# Exploring a nanobody interface with a DUF7674 protein

Our target was a DUF7674 domain-containing protein from Cytophagales, and the sequence studied may represent just one domain. The site was a patch of helices and neighbouring loops, mixing hydrophobic and charged side chains. The binder was a nanobody.

Target sequence: MKNEISRNELLNILANRIPEARREFMRMPDQLSVAAILNKLFDITASLISQHKFRVVKRCLLVAEDLLKEGDHDIRTSLKTVYMYRLATLLYKRDAQSEFVHFLLPIGLRTEFHRNTYPDE

Starting nanobody: QVQLVESGGALVQPGGSLRLSCAASGFTVRDDILRWYRQAPGKEREWVAGMLPNSDVTSYEDSVKGRFTISRDDARNTVYLQMNSLKPEDTAVYYCNVERDPDYWGQGTQVTVSS

Here is the predicted structure of the unmutated complex.
């Protein structure tokens, strides 16, 4: 049996799983919505992609994968509608920076990427 | 002691070829993300090519795609950049890079493409 990850745990999980972004997450107000927190996760992911820091991008993708599987309903919904929607839009470009991200996607996020491309392709 | 040492930079004519080497010491490159960067005079350093660990997955900046090939020889602990069909725009100092926190960098090797 598993306990679902709640909004109250989210910032600590992100800071611990992505040490390079700990300061960014620890600066966020405690009362922010899940959507706001996941928008920040995307902004960090996109910035890391542009900097070619793919070890850290992989950590972002892996924690997003775990949130998709283990998050409560609000987290799972926001992961799909905020984080994955924006990630799919970024990866649609198919530029050199995004090529590694396509390869690095965990299975759950890969499935969500494909859903977001229909009918957006 | 971690060190990356590039070699093979030279003056070549347009259309020519060069192979750059980057010898690593103090660590093994087998499990690392390997990259080449370049910096032309008066410009910012730009990413050229990258290679994921334990795979043949590579990626290239658009301007070099089809002309440059990144590779590695794990037994020699060495990263390579094969550069074909060289253009004057490829003139730069080329840097080997290994993604760590912080990254490992070499000192650079000069490539000049000129008539």

Numbering runs sequentially along each chain, rather than following an antibody scheme. On the target, the helices contributed Q51, F54, R55, E99, F100, F103 and L104, and the loops contributed E20, H52, K53 and A96. Both chains had an E99, so we will need to keep them apart.

All structures and binding effects here were computed, and would need confirming by experiment. Each mutant was made from the working design, the best one so far, and compared with it.

## 1. R100I

We begin in the nanobody's CDR3, where R100I was predicted to be severely damaging. The arginine had sat near the target's R55, so removing a positive charge might have looked attractive. Yet the model could no longer place the nanobody with confidence. The contacts did not explain this, and the arginine stayed.

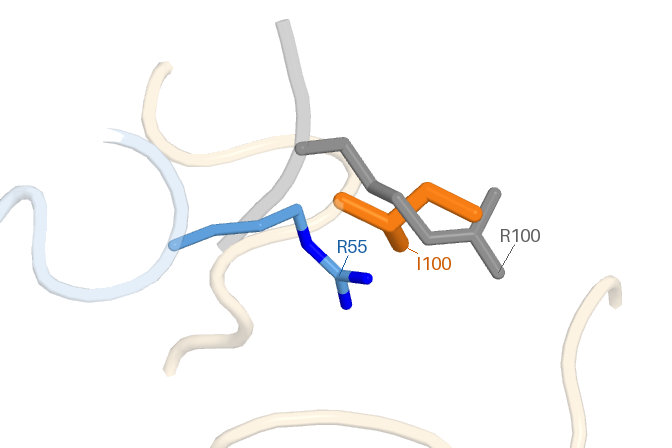
R100I near target R55, with the old side chain in gray, the new one in orange and the target in blue. These views use one predicted model apiece and draw its polar contacts as dashes; a bond that most other predictions lack is treated as absent in the text.

## 2. E99R

Next door in CDR3, E99R was expected to hurt badly. The nanobody's glutamate had rested against target K53, F54 and R55, hydrogen bonding to the backbone of F54 and R55. With arginine, no reliable pose emerged. Backbone NH groups welcome a carboxylate, and a positive side chain probably suited neither them nor the basic residues nearby.

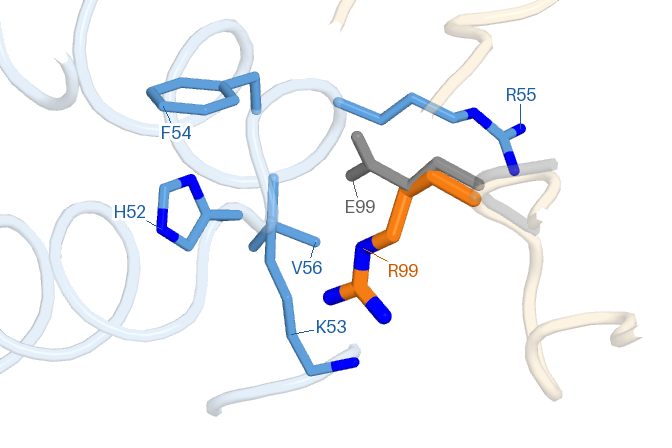
E99R laid onto the earlier design's pose, beside target H52, K53, F54, R55 and V56.

## 3. G50T and T58G

Together, the CDR2 changes G50T and T58G made the nanobody far less likely to bind, by the model. G50 had only grazed target F100, and T58 had brushed target E99 and F100. The mutant had no dependable pose. One position gained a side chain while the other lost one, and this mutant alone could not separate their effects.

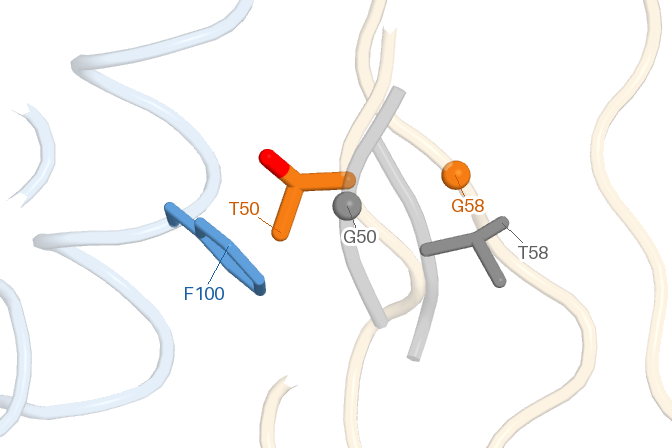
G50T and T58G, shown with target F100.

## 4. D32E

In CDR1, D32E was predicted to be advantageous. The change kept the negative charge and lengthened the side chain by one methylene. Neither residue made lasting contact with the target, so the contacts offered no explanation for the gain. This mutant became the working design.

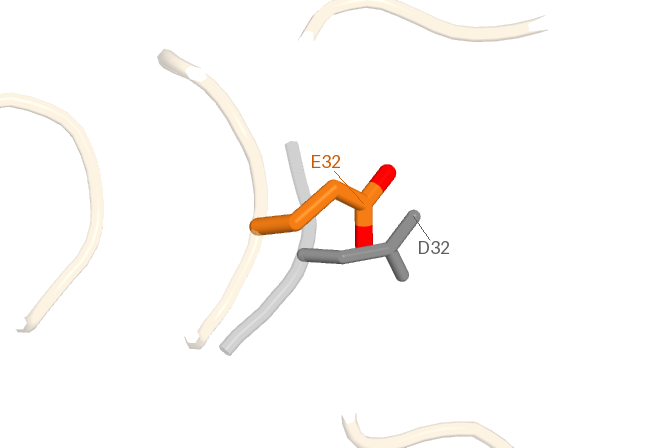
D32E, with no target residue close enough to be drawn.

## 5. T58W

Placing a large aromatic ring in CDR2 with T58W was expected to hurt. Tryptophan, like threonine before it, merely skimmed the target's E99 and F100. Its extra surface bought no new packing, and the smaller, branched threonine may have suited the local backbone better. We kept T58.

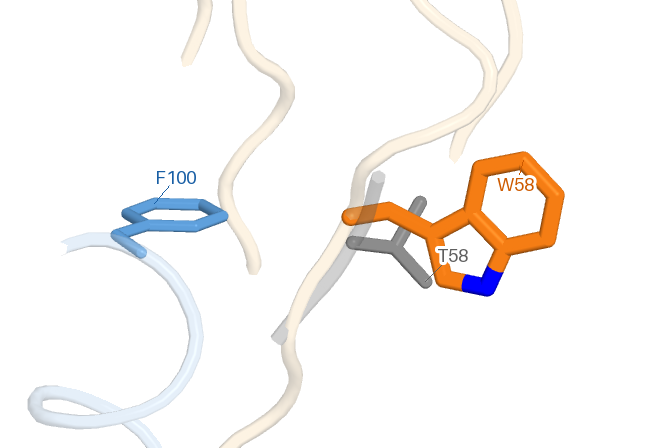
T58W, shown with target F100.

## 6. S59Y

The model judged S59Y, also in CDR2, much less likely to bind. The serine had hydrogen bonded to the backbone of target A96 while lying against target F100. With tyrosine, the complex could not be modelled confidently. Tyrosine also carries a hydroxyl, but at the far end of a bulky ring, probably beyond where that bond could form.

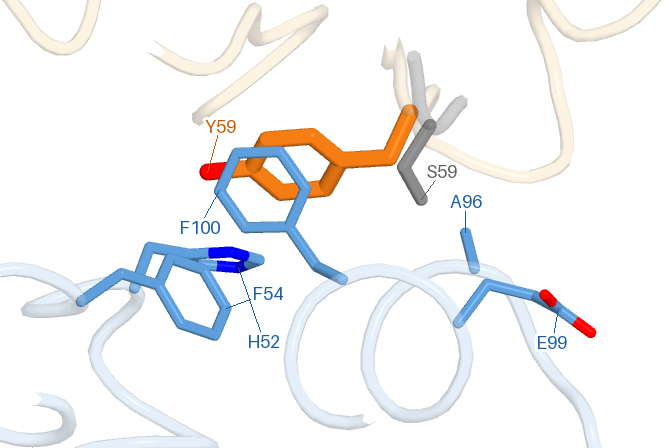
S59Y among target H52, F54, A96, E99 and F100.

## 7. R35H

R35H, in CDR1, was expected to help. The arginine had hydrogen bonded to the backbone of target H52. Histidine preserved that bond and also settled against target F54. A compact ring able to make both polar and aromatic contacts seemed a better match for this spot than a long, charged chain. H35 joined E32 in the working design.

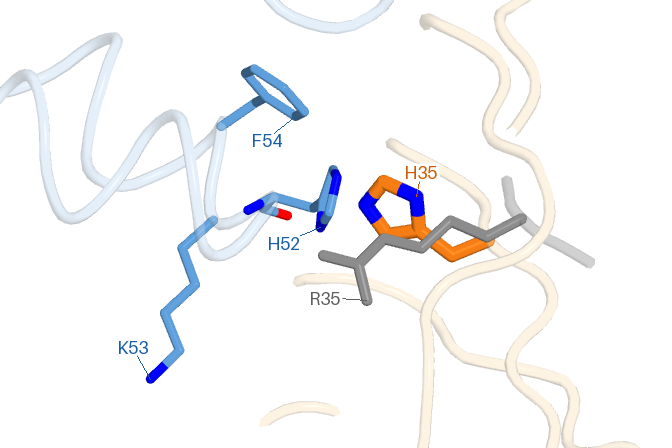
R35H beside target H52, K53 and F54.

## 8. L52I

Swapping a CDR2 leucine for its isomer, L52I, was predicted to be damaging. Both residues lay against target F100 and F103, so the contact partners did not explain the difference. Isoleucine branches closer to the backbone and may have fitted those rings less comfortably. The leucine remained.

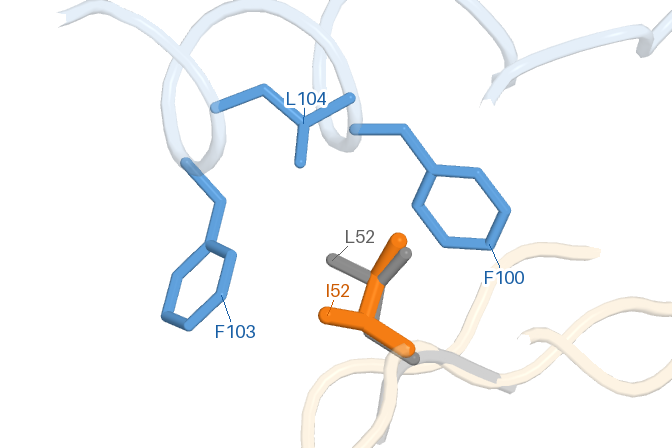
L52I facing target F100, F103 and L104.

## 9. S59V

With S59V in CDR2, binding became less likely, by the model. Valine still touched target A96 and F100, and reached target E99, but it had no hydroxyl to bond with the A96 backbone. The nanobody's V57 also lost its contact with target F100. Added hydrophobic surface apparently could not replace the serine's hydrogen bond.

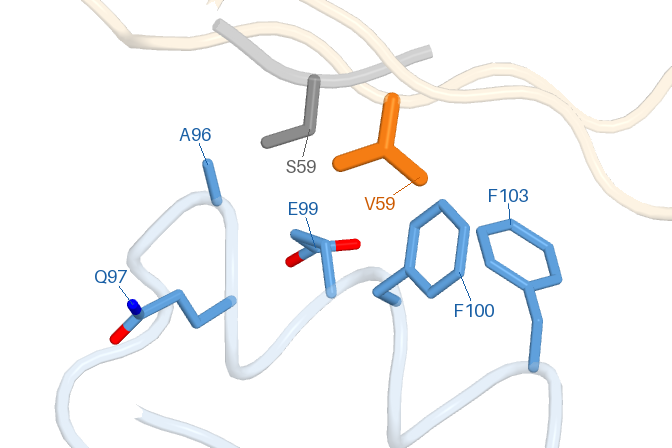
S59V with target A96, Q97, E99, F100 and F103.

## 10. L52H and D101L

Combining L52H in CDR2 with D101L in CDR3 was expected to hurt severely. The leucine had packed against target F100 and F103. The aspartate, although near the like charge of target E20, formed salt bridges with target R55 and R59 in the working design. No trustworthy pose survived. Adding polarity at a hydrophobic contact or removing those bridges could have contributed, but neither was tested alone.

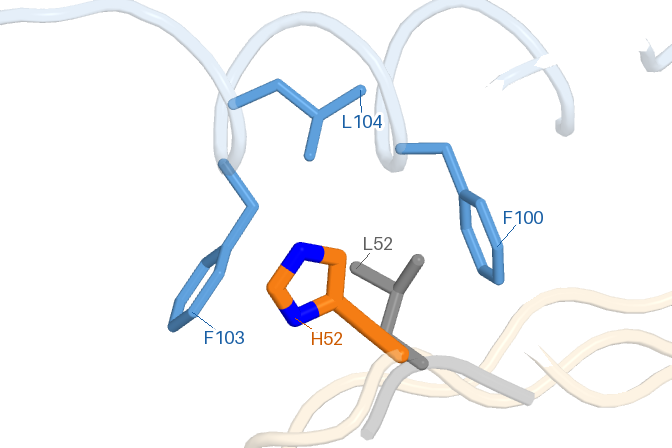
The L52H change beside target F100, F103 and L104.

## 11. H35P

For H35P in CDR1, the prediction was heavy damage. Histidine's bond to the target H52 backbone and its contact with target F54 both vanished, and the nanobody shifted. Its I33 lost contact with target R55, and its E99 no longer packed against target F54. Proline cannot donate a hydrogen bond and restricts the backbone, which plausibly unsettled the whole neighbourhood.

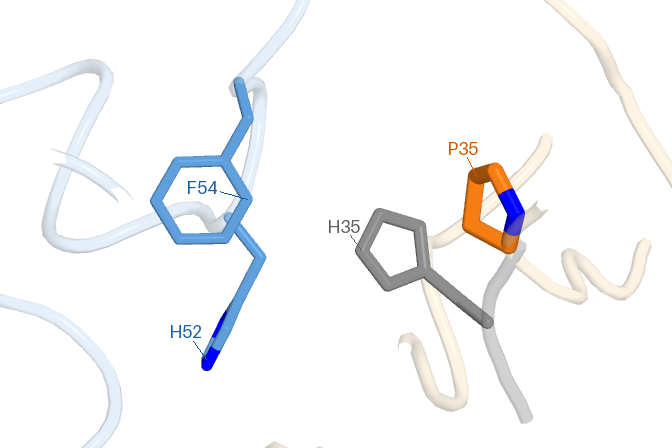
H35P, shown with target H52 and F54.

## 12. T58G

On its own, the CDR2 change T58G left the nanobody far less likely to bind, by the model. Threonine's light touch on target F100 disappeared, and its neighbours suffered too: V57 came away from target F100, and S59 lost its bond to the target A96 backbone. T58 therefore probably supported the local shape, which flexible glycine could not maintain. This change might also have sufficed to spoil mutant 3.

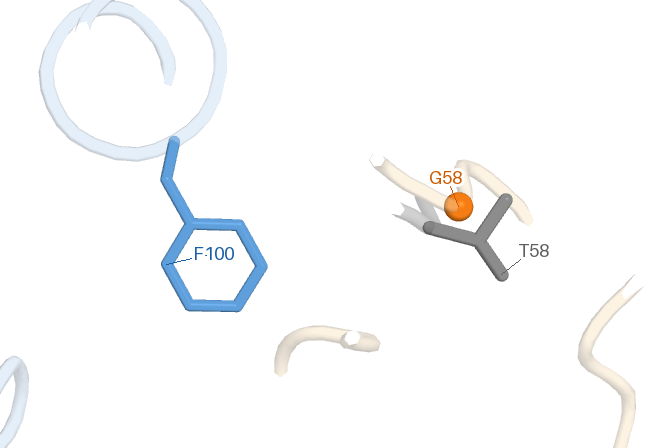
T58G, shown with target F100.

## 13. V57P and D101Q

The pairing of V57P in CDR2 with D101Q in CDR3 was predicted to be advantageous. Valine had contacted target F100 and F103, whereas proline kept only F103, which the nanobody's L52 stopped touching. Glutamine gave up the salt bridges to target R55 and R59, but removed the like charge near target E20, and only grazed E20 and R55.

Meanwhile, the target's E99 gained a hydrogen bond from nanobody S59 and a salt bridge with framework K65. A stiffer CDR2, reduced repulsion, or both could have been responsible. The two changes entered the working design together.

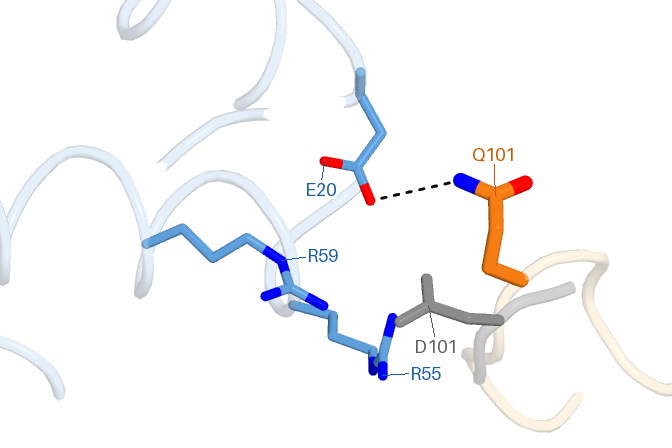
The D101Q change near target E20, R55 and R59.

## 14. S59P

S59P, in CDR2, was expected to hurt greatly. Proline lay against target A96, E99 and F100, but lost serine's hydrogen bonds to the A96 backbone and to target E99. The nanobody's E99 also stopped packing against target R55.

There were new contacts: nanobody E32 formed a salt bridge with target R55, while H35 and W47 reached target F100. They did not compensate. Taken with tyrosine and valine, proline suggested that position 59 needed a small hydrogen-bond donor.

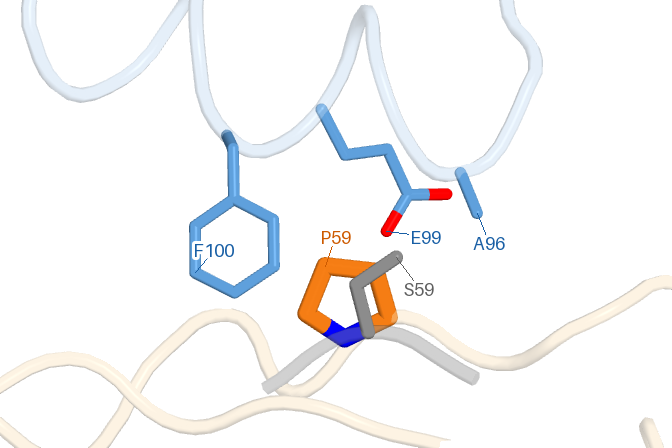
S59P beside target A96, E99 and F100.

## 15. P57F

The model made P57F, in CDR2, less likely to bind. Proline had touched only target F103, while phenylalanine spread across target E99, F100 and F103. In addition, nanobody W47 reached target F100, L52 regained target F103, and nanobody D103 formed a salt bridge with target K53. These gains did not explain the outcome, though proline's compactness or rigidity may have mattered more. P57 stayed.

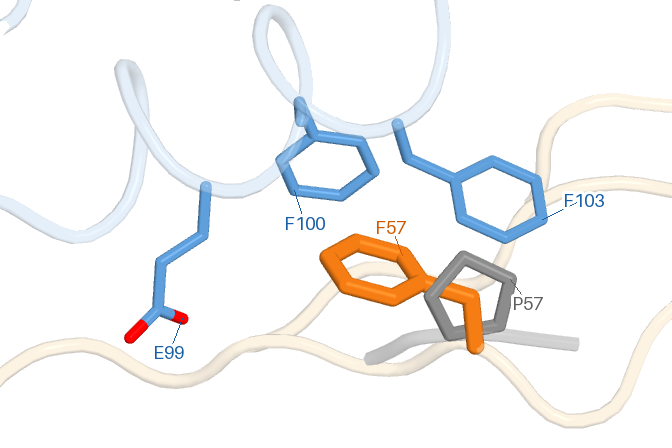
P57F against target E99, F100 and F103.

## 16. L52V and E99I

L52V in CDR2, together with E99I in CDR3, was predicted to be highly damaging. The nanobody's L52 had by now been resting on target F100 and L104, while its E99 still bonded to the backbone of target F54 and R55. The mutant's placement was uncertain. Valine has a shorter reach and isoleucine cannot make those hydrogen bonds, so either change could have been costly.

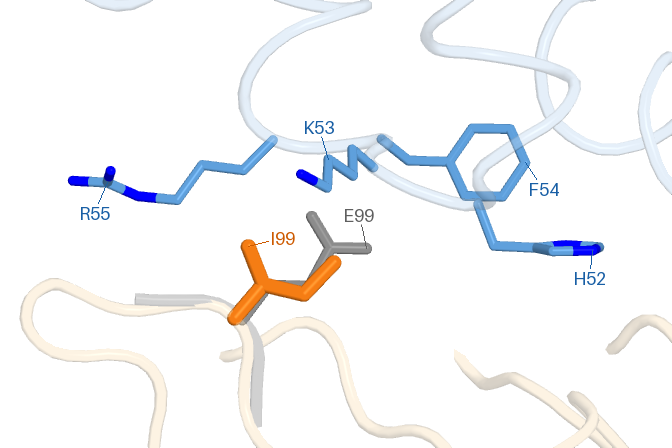
The E99I change laid onto the earlier design's pose, beside target H52, K53, F54 and R55.

## 17. N54G

In CDR2, N54G was predicted to be tolerated, with essentially no change in binding. Neither asparagine nor glycine held a steady contact with the target, consistent with a side chain that contributed little to the interface. The working design kept N54.

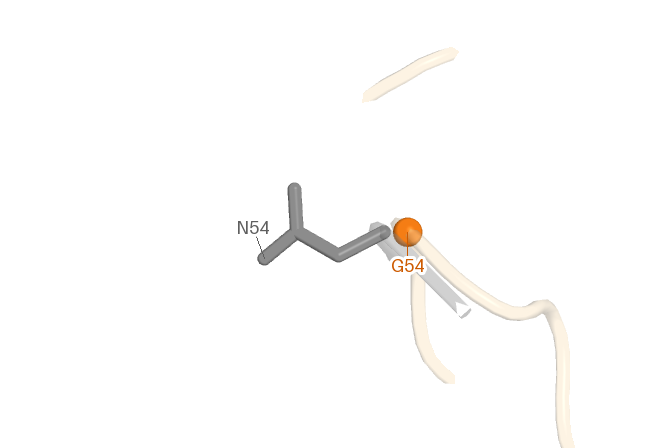
N54G, with no target residue near enough to be drawn.

## What the predictions favored

The best design overall was mutant 13, carrying D32E, R35H, V57P and D101Q. It had a confidently modelled interface and was far more likely to bind than the starting nanobody, by the model.

Final nanobody: QVQLVESGGALVQPGGSLRLSCAASGFTVRDEILHWYRQAPGKEREWVAGMLPNSDPTSYEDSVKGRFTISRDDARNTVYLQMNSLKPEDTAVYYCNVERQPDYWGQGTQVTVSS

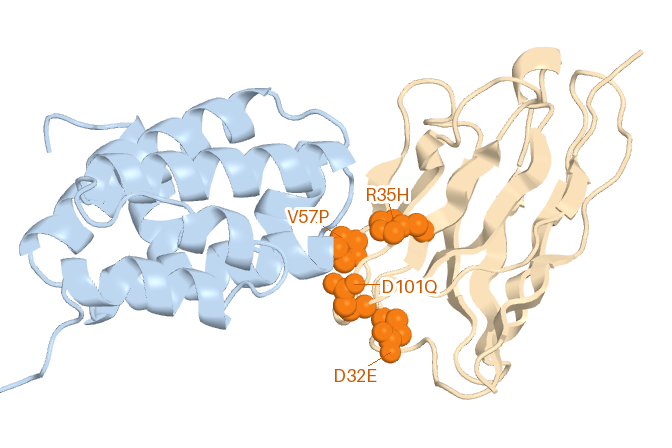
The whole final complex, with the target in pale blue, the nanobody in pale orange and side chains that differ from the start as orange spheres.

So what did this target want? Along its H52 to R55 stretch, the predictions favored partners for the backbone: a glutamate at nanobody position 99, and a histidine at 35 that also packed against target F54. Nanobody I33 added hydrophobic contact with target F54 and R55, and framework W47 covered target H52 and A96, although neither was varied.

On the target's F100, F103 and L104 patch, the predictions favored modest hydrophobic side chains, with leucine at nanobody position 52 and proline at 57. Beside them, a serine at 59 bonded to target A96 and E99, with K65 supplying a complementary charge. Proline at 57 and neutral glutamine at 101 were favored as a pair. Threonine at 58, arginine at 100 and glutamate at 32 were preferred despite making little or no steady direct contact.

The predictions argued against a positive charge at nanobody position 99, proline at 35, isoleucine at 52 or 100, glycine at 58, and large aromatic rings at 57 through 59. Above all, they favored preserving the hydrogen bonds to the target's backbone over adding more contact surface.